Target, a bacterial DUF4276 family protein (possibly one domain of it): MTRVHIFCEGLTEDVFVREVLRPHFGLGVWLNPIIVRTGPHGRGGVSSYGKIKRQVVKKCKEDPNSWVTTFLDFYGLPGDFPSLATAGSSFDRAVVAEHAFQNDIAQANFIANLVIHEFEGLLFSEPEAFGRWFEQPEVVVSRLTTVRAHFSSPEHINDGAQTAPSKRILAICPDYDKPLHGSLVALEIGLDAIRRECPKFDGWIKRLEGISR

Starting nanobody: QVQLQESGGGLVQAGGSLRLSCAASGRTVRLLAAGWFRQAPGKEREFVAAVIMSAGLTYYADSVKGRFTISRDNAKNTVFLQMNSLKPEDTAVYYCAGIVRNLGGPFGKANAYWGKGTQVTVSS

Co-folded model of the target and the binder:
Amino acid sequence: MTRVHIFCEGLTEDVFVREVLRPHFGLGVWLNPIIVRTGPHGRGGVSSYGKIKRQVVKKCKEDPNSWVTTFLDFYGLPGDFPSLATAGSSFDRAVVAEHAFQNDIAQANFIANLVIHEFEGLLFSEPEAFGRWFEQPEVVVSRLTTVRAHFSSPEHINDGAQTAPSKRILAICPDYDKPLHGSLVALEIGLDAIRRECPKFDGWIKRLEGISR
Amino acid sequence: QVQLQESGGGLVQAGGSLRLSCAASGRTVRLLAAGWFRQAPGKEREFVAAVIMSAGLTYYADSVKGRFTISRDNAKNTVFLQMNSLKPEDTAVYYCAGIVRNLGGPFGKANAYWGKGTQVTVSS
Repeated sequence: MTRVHIFCEGLTEDVFVREVLRPHFGLGVWLNPIIVRTGPHGRGGVSSYGKIKRQVVKKCKEDPNSWVTTFLDFYGLPGDFPSLATAGSSFDRAVVAEHAFQNDIAQANFIANLVIHEFEGLLFSEPEAFGRWFEQPEVVVSRLTTVRAHFSSPEHINDGAQTAPSKRILAICPDYDKPLHGSLVALEIGLDAIRRECPKFDGWIKRLEGISR
Repeated sequence: QVQLQESGGGLVQAGGSLRLSCAASGRTVRLLAAGWFRQAPGKEREFVAAVIMSAGLTYYADSVKGRFTISRDNAKNTVFLQMNSLKPEDTAVYYCAGIVRNLGGPFGKANAYWGKGTQVTVSS
């Protein structure tokens, strides 16, 4: 059984790993979500690159017969993160940052992965999944579908500070709560739809599938 | 077939309590998340409470916070809604909604289901 430690941003990502990813890998690969500690209270976003690096490297060395990867939002990375580019497409910027991250960690059992642009981007893979959980489902689904239609994929949704996927969802669904609704919607969408719609995410899953072979 | 079955509804006096339950049928299924919704005559269905089964994360509508408690039994694919300090405005048909994974189907995929509902009537 291959162990894979996945550094996550919060509880929503922890649920996603446990309930959406784990079933896909079955008994051959054990996925262990780990929420990144960000300060004295250990909750929420990531405060500095040094804290990410220390935790990742420590896990790589503690369990050298395992793999270590990340499931961290590209949006809101700390300003000291390696090679954060200010120009180019979101894919190009994330690829540059991931490559720098991979090289800076420099552990043979590490796979760098950043979510483009944040977890909520993945939820645009199937806007209809929001309909169950909010009032006026036809209006909500229609507005989210309109957002989705402006982009070639969900991973392109975030072209400015006020246009992050989570902010677009909140503008349409003011009662949106990430740990609750993020988890409910992701569970309903499922892995296959996200993989079809999100090429960068699919690449990560393929990489993880490859380590059990 | 996957079915959600509610029970525990009935008639109760204001200030009283009821406990609703909702069970996902089938031995080849796993309830991943569940919630309660309610619909009074002539009104739209409204959210009441939800739980993520694995993590135990709960959420409540403002109108029921402090009075209602959602809980779960993962082994029995069952969720409960303990309703205390009931008011006449809580009168409605209460529906269970659940996200259920069929263990005989594709991994990582789950579907949403609704129960048929159970009547809760709170007399003044």

The site is mostly helical, with a hydrophobic patch bordered by charged residues. Nanobody Leu32, Phe37, Ile52, Tyr59 and Ile99 cover a surface that includes target Trp133, Leu180, Leu184 and Leu187. Nanobody Arg30, Ser54 and Arg101 make polar contacts with target Glu19. Numbering is sequential along each chain and follows no antibody scheme.

All structures and outcomes here come from a prediction model, and none has been measured experimentally. Each trial modifies the running best, initially the starting nanobody.

## Trial 1

Problem: What does p.Leu32Arg/p.Ser54Arg/p.Phe107Tyr, one change in each CDR loop, do to predicted binding?

Solution: It is greatly reduced. The model cannot place the variant reliably, so its contacts are unknown. Leu32 originally rests on target Leu187 and Ser54 hydrogen-bonds to target Glu19, where long, charged arginines may not fit.

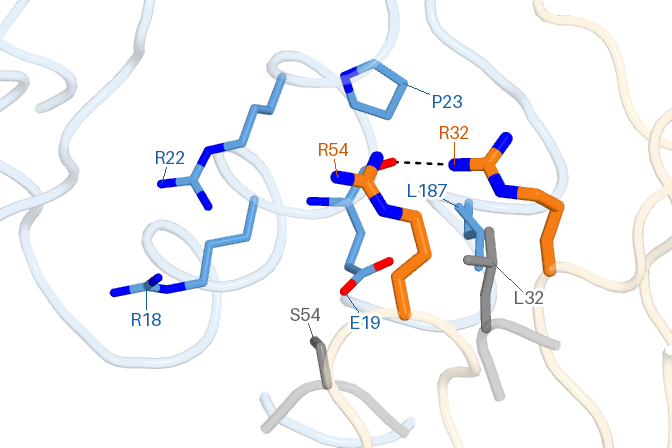
Changes p.Leu32Arg/p.Ser54Arg near target Glu19 and Leu187, with old side chains gray, new ones orange and target residues blue. Here and below, any dashes link polar atoms that lie close in one sampled model; the text goes by what most predictions agree on, which may be fewer bonds.

## Trial 2

Problem: How does p.Val100Ile/p.Gly108Leu/p.Ala112Ser, all in CDR3, fare?

Solution: Predicted binding is essentially unchanged, and the running best stays. Leu108 trades a backbone hydrogen bond to target Leu191 for packing against target Pro23, His24 and Leu191, while Ser112 hydrogen-bonds to target Glu188. Losses may offset these gains: Arg101's salt bridge to target Glu19 and Trp114's contact with target Arg132 both disappear.

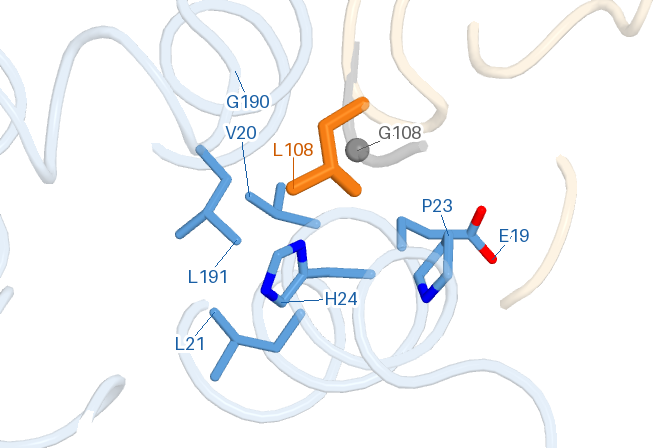
Change p.Gly108Leu beside target Pro23, His24 and Leu191.

## Trial 3

Problem: Where does p.Tyr59His/p.Ile99Trp/p.Lys109Tyr, in CDR2 and CDR3, leave the design?

Solution: It comes out far behind in the prediction, without a dependable placement. Ile99 nestles among target Trp133, Leu184 and Leu187, where tryptophan may be too bulky, although the other two changes also replace contacting residues.

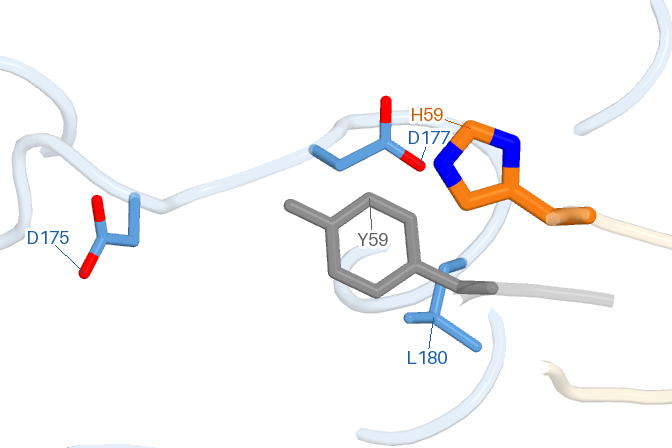
Change p.Tyr59His with target Asp175, Asp177 and Leu180.

## Trial 4

Problem: What follows from p.Ala33Val/p.Ser54Leu/p.Leu57Ser in CDR1 and CDR2?

Solution: The variant is much less likely to bind, by the model, and no clear complex emerges. Possibly the polarity is mismatched: Leu54 cannot keep serine's hydrogen bond to target Glu19, and Ser57 offers target Leu11 little hydrophobic surface.

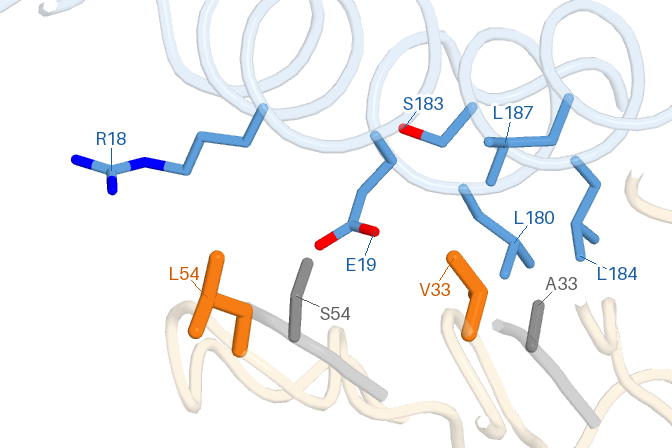
Changes p.Ala33Val/p.Ser54Leu near target Glu19, Leu184 and Leu187.

## Trial 5

Problem: How does the model judge p.Leu32Phe/p.Ile99Tyr/p.Phe107Ile in CDR1 and CDR3?

Solution: This is a far poorer predicted binder, with an uncertain position on the target. Leu32 and Ile99 both lie against target Leu187, so two aromatic replacements could crowd that spot.

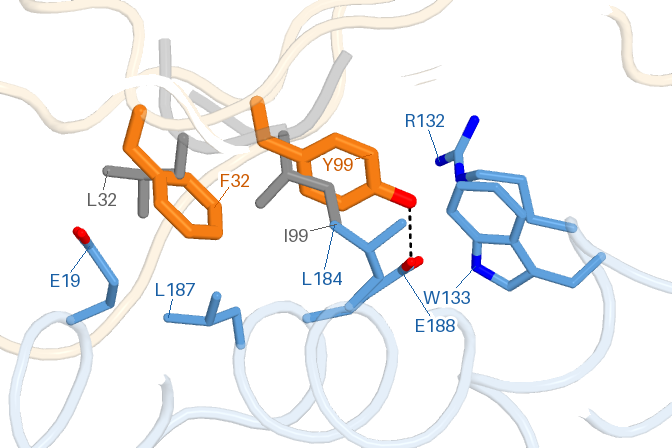
Changes p.Leu32Phe/p.Ile99Tyr around target Trp133, Leu184 and Leu187.

## Trial 6

Problem: Does p.Ala50Leu/p.Ser54Arg/p.Ala112Glu, in CDR2 and CDR3, help or hurt?

Solution: Predicted binding drops sharply, leaving no trustworthy structure to inspect. Ala112 touches both target Arg132 and Glu188, so glutamate there risks repulsion as well as attraction. The larger side chains at nanobody positions 50 and 54 could also be responsible.

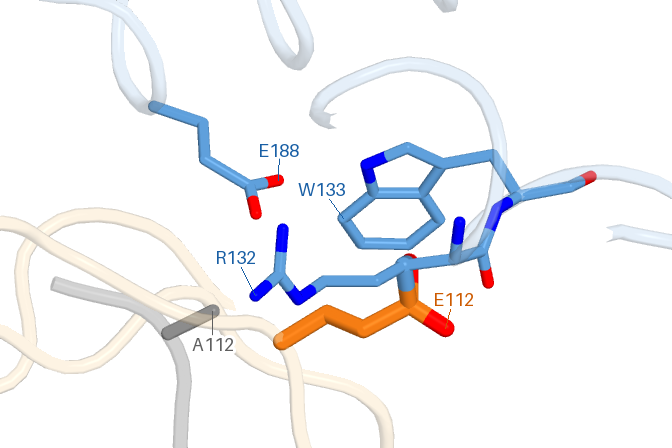
Change p.Ala112Glu with target Arg132, Trp133 and Glu188.

## Trial 7

Problem: What is the effect of p.Ile99Leu/p.Gly105Asn/p.Phe107Ala in CDR3?

Solution: Predicted binding is improved, and this becomes the running best. Leu99 keeps isoleucine's contacts with target Trp133, Leu184 and Leu187. Ala107 only grazes target Pro23 and His24, and Asn105 has no stable partner. Elsewhere, Leu57 gains target Pro179, while Lys109 loses a hydrogen bond to the backbone of target Glu188. These contacts do not clearly explain the gain.

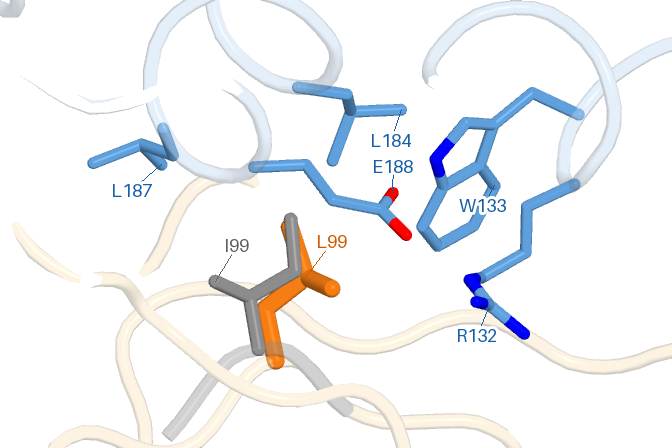
Change p.Ile99Leu among target Trp133, Leu184 and Leu187.

## Trial 8

Problem: How does p.Leu99Ile/p.Lys109Arg/p.Ala112Ser, again in CDR3, compare?

Solution: It comes out about level in the prediction and is not kept. Ile99 covers the same hydrophobic patch, Arg109 preserves the salt bridge to target Glu126, and Ser112 adds hydrogen bonds to target Arg132 and Glu188. Such bonds may bring little because they replace bonds to water.

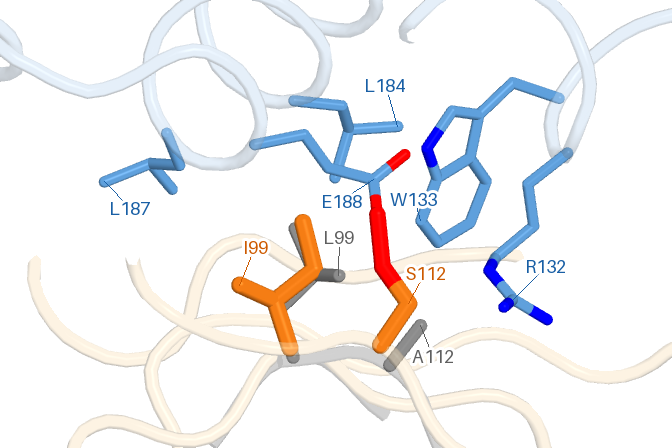
Changes p.Leu99Ile/p.Ala112Ser near target Arg132, Trp133 and Glu188.

## Trial 9

Problem: What happens with p.Arg30Lys/p.Leu99Phe/p.Pro106Leu in CDR1 and CDR3?

Solution: By the model, the design is far less likely to bind. Lys30 retains the salt bridge to target Glu19, and residue 106 remains marginal. Phe99 leaves target Leu187 and meets target Arg132 and Glu188, suggesting that a ring cannot settle where leucine does.

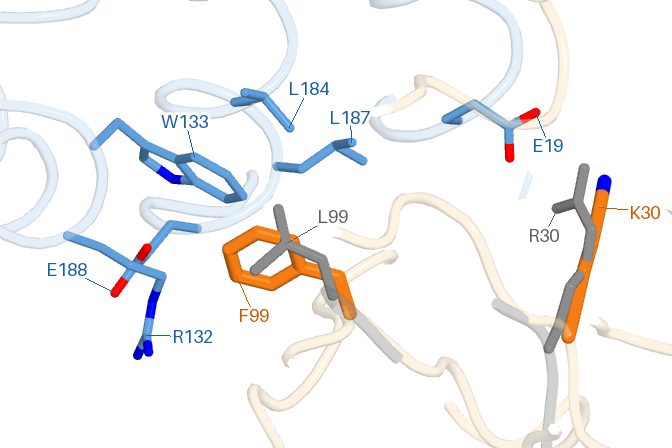
Changes p.Arg30Lys/p.Leu99Phe with target Glu19, Trp133 and Leu187.

## Trial 10

Problem: How does predicted binding respond to p.Ser54Asp/p.Leu99Pro/p.Arg101Lys in CDR2 and CDR3?

Solution: It is strongly reduced, plausibly through disruption around target Glu19. Asp54 puts a negative charge beside that glutamate in place of a hydrogen bond, and Lys101 loses arginine's salt bridge and hydrogen bond to it. Pro99 also gives up target Leu184.

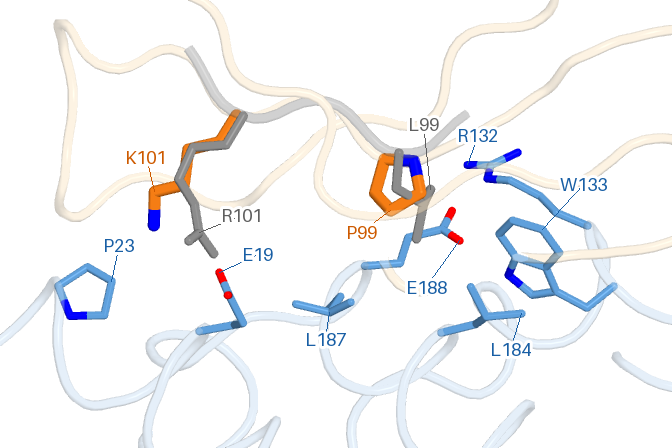
Changes p.Leu99Pro/p.Arg101Lys near target Glu19, Pro23 and Leu184.

## Trial 11

Problem: Is p.Ala50Gly/p.Ile52Lys/p.Tyr59Phe, all in CDR2, a better or poorer predicted binder?

Solution: It is a much poorer one, which the model cannot seat with confidence. Ile52 sits among target Val15, Leu180, Ser183 and Leu184, a largely nonpolar setting where burying lysine's charge would probably be costly.

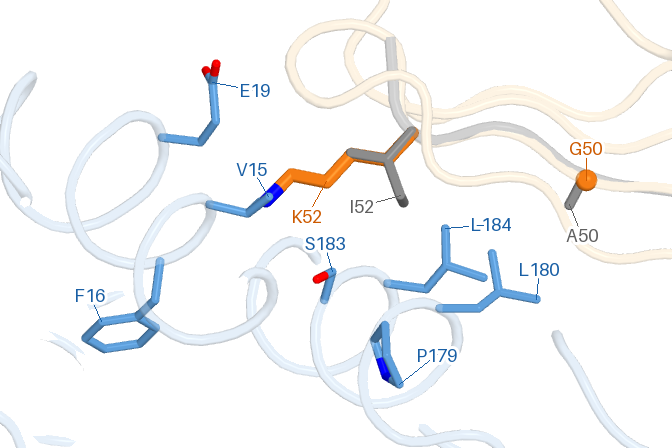
Changes p.Ala50Gly/p.Ile52Lys, overlaid on the earlier design's pose, with target Val15, Leu180 and Leu184.

## Trial 12

Problem: What comes of p.Leu57Ile/p.Thr58Ile/p.Ala112Val in CDR2 and CDR3?

Solution: The variant comes out ahead in the prediction and becomes the running best. Ile57 keeps target Leu11 and Pro179 and adds target Leu180, while Val112 reaches target Glu188 as well as Arg132. Ile58 makes no lasting contact, but its neighbor Tyr59 gains a hydrogen bond to the backbone of target Asp175. The branched side chains may fill the interface more snugly, though no single change can be credited.

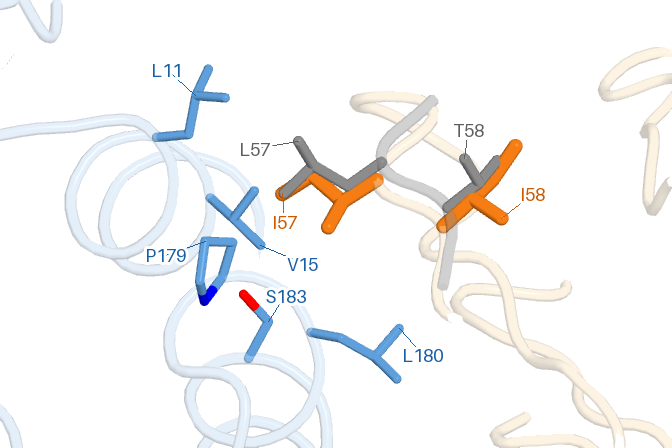
Changes p.Leu57Ile/p.Thr58Ile beside target Leu11, Pro179 and Leu180.

## Trial 13

Problem: Where does p.Ile52Met/p.Ile57Leu/p.Ala110Ile, in CDR2 and CDR3, land?

Solution: It falls far behind in the prediction. Met52 keeps only target Ser183, losing target Val15, Leu180 and Leu184, and Leu57 also releases target Leu180. Ile110 meets target Leu187, but Leu32 no longer does. Thinner hydrophobic packing is the likely cause.

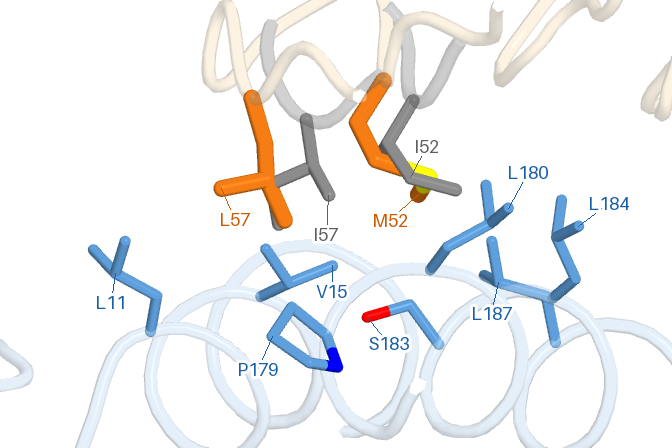
Changes p.Ile52Met/p.Ile57Leu with target Val15, Leu180 and Ser183.

## Trial 14

Problem: What does the model make of p.Ile52Thr/p.Ala107Phe/p.Val112Ser in CDR2 and CDR3?

Solution: Predicted binding is heavily reduced. The smaller, polar Thr52 holds none of isoleucine's contacts, Ser112 loses target Glu188, and Tyr59 loses its bond to target Asp175. Phe107 merely brushes target Asp192, apparently offering little in return.

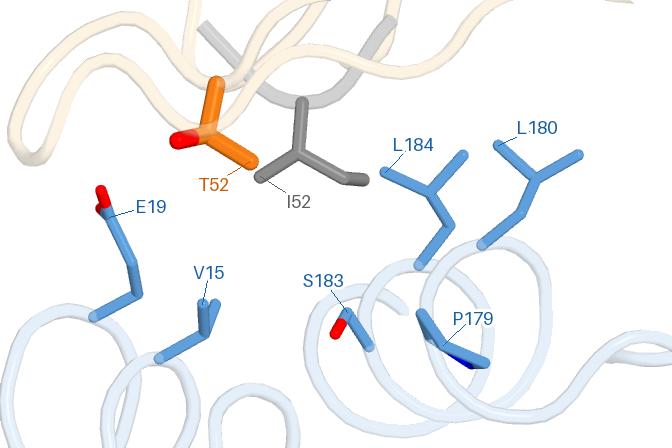
Change p.Ile52Thr near target Val15, Leu180 and Leu184.

## Trial 15

Problem: Does p.Ala50Val/p.Ile52His/p.Ser54Val, within CDR2, shift the prediction?

Solution: Yes, the design is less likely to bind, by the model. Val50 still touches target Leu180, but His52 retains only target Leu184, and Val54 leans on target Glu19 without hydrogen-bonding. Tyr59 again loses target Asp175. Lost packing and lost polar contacts may both contribute.

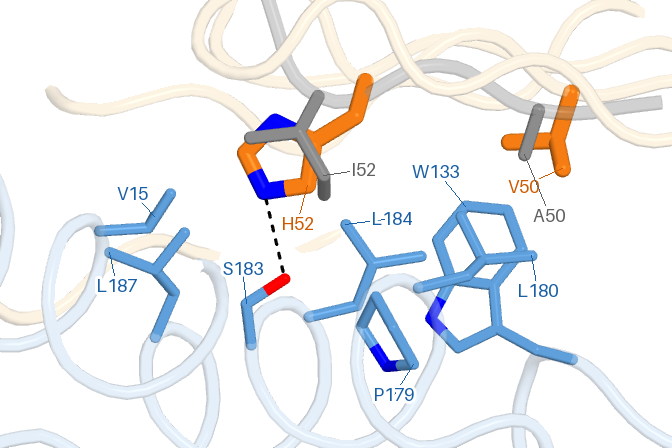
Changes p.Ala50Val/p.Ile52His around target Val15, Leu180 and Leu184.

## Trial 16

Problem: How does p.Ala33Gly/p.Asn102Asp/p.Asn111Lys, in CDR1 and CDR3, turn out?

Solution: It is a better predicted binder and takes over as the running best. Gly33, like alanine, only skims target Leu184, and neither CDR3 position contacts the target steadily, before or after. Framework Phe47 gains a backbone hydrogen bond to target Glu135, while Leu99 loses target Trp133. The contacts give no clear explanation.

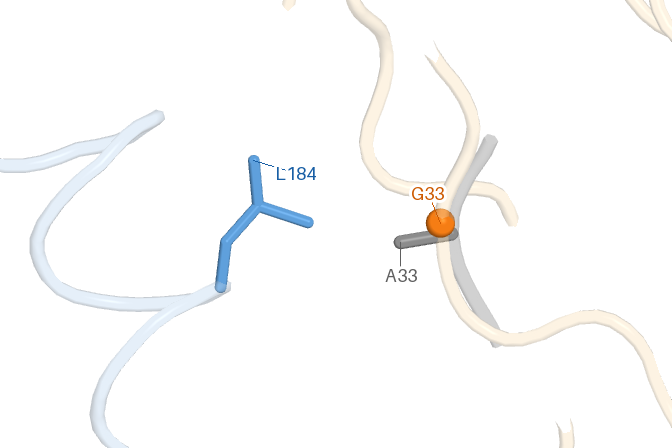
Change p.Ala33Gly beside target Leu184.

## Trial 17

Problem: What results from p.Gly35Met/p.Ala107Phe/p.Lys109Ile in CDR1 and CDR3?

Solution: Predicted binding falls steeply. Met35 presses on target Trp133 and may displace Phe37, which loses that contact. Ile109 forfeits the salt bridge to target Glu126, and Phe107 finds no stable partner. The hydrogen bonds to target Glu135 and Asp175 also vanish.

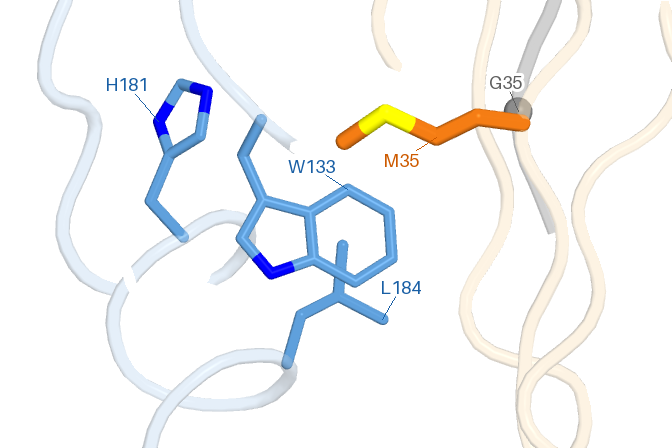
Change p.Gly35Met with target Trp133, His181 and Leu184.

## Trial 18

Problem: How does p.Val51Tyr/p.Ser54Asp/p.Ala110Thr, in CDR2 and CDR3, compare with the running best?

Solution: The prediction puts it far behind. Asp54 again faces the like charge of target Glu19, and Tyr51 loses valine's faint contact with target Leu180. Thr110 hydrogen-bonds to the backbone of target Leu187, but Leu32 leaves that residue and the bonds to target Glu135 and Asp175 break. Repulsion and these losses probably outweigh the new bond.

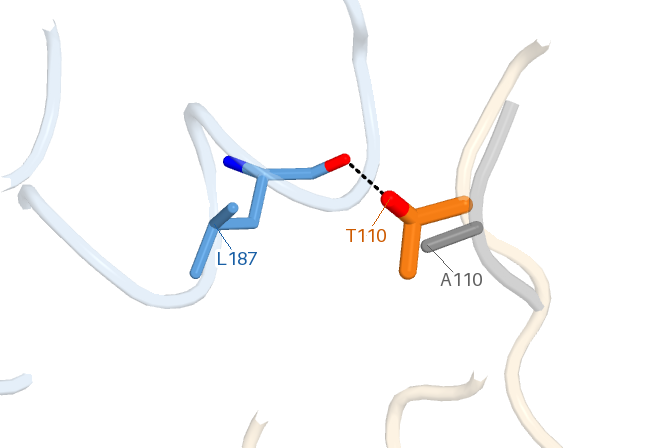
Change p.Ala110Thr beside target Leu187.

## What the target wants

The overall best design comes from trial 16 and carries the changes of trials 7, 12 and 16. It is a far better predicted binder than the start, with a confidently modelled interface.

Final sequence: QVQLQESGGGLVQAGGSLRLSCAASGRTVRLLGAGWFRQAPGKEREFVAAVIMSAGIIYYADSVKGRFTISRDNAKNTVFLQMNSLKPEDTAVYYCAGLVRDLGNPAGKAKVYWGKGTQVTVSS

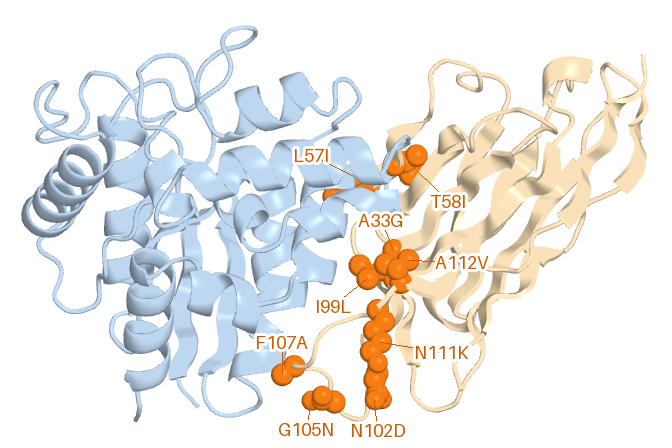
The final complex, with the target pale blue, the nanobody pale orange and side chains that differ from the start as orange spheres.

Because changes come in groups, lessons about single positions are inferences. The predictions favor medium-sized aliphatic side chains against the target's hydrophobic helices: Ile52 on target Val15, Leu180 and Leu184, and leucine or isoleucine at position 99 on target Leu184 and Leu187. Nanobody Leu32, Phe37, Ile57 and Val112 extend this packing.

Around that core, the predictions favor matched polar partners: Arg30, Ser54 and Arg101 for target Glu19, lysine or arginine at position 109 for target Glu126, and Tyr59 for the backbone of target Asp175. Alanine suffices at nanobody position 107.

They disfavor nanobodies with aromatic rings or proline at position 99, methionine or polar residues at 52, or added bulk at 35. At position 54, every replacement tried belongs to a poorer predicted binder, and the clearest chemical mismatch to avoid is a negative charge facing target Glu19.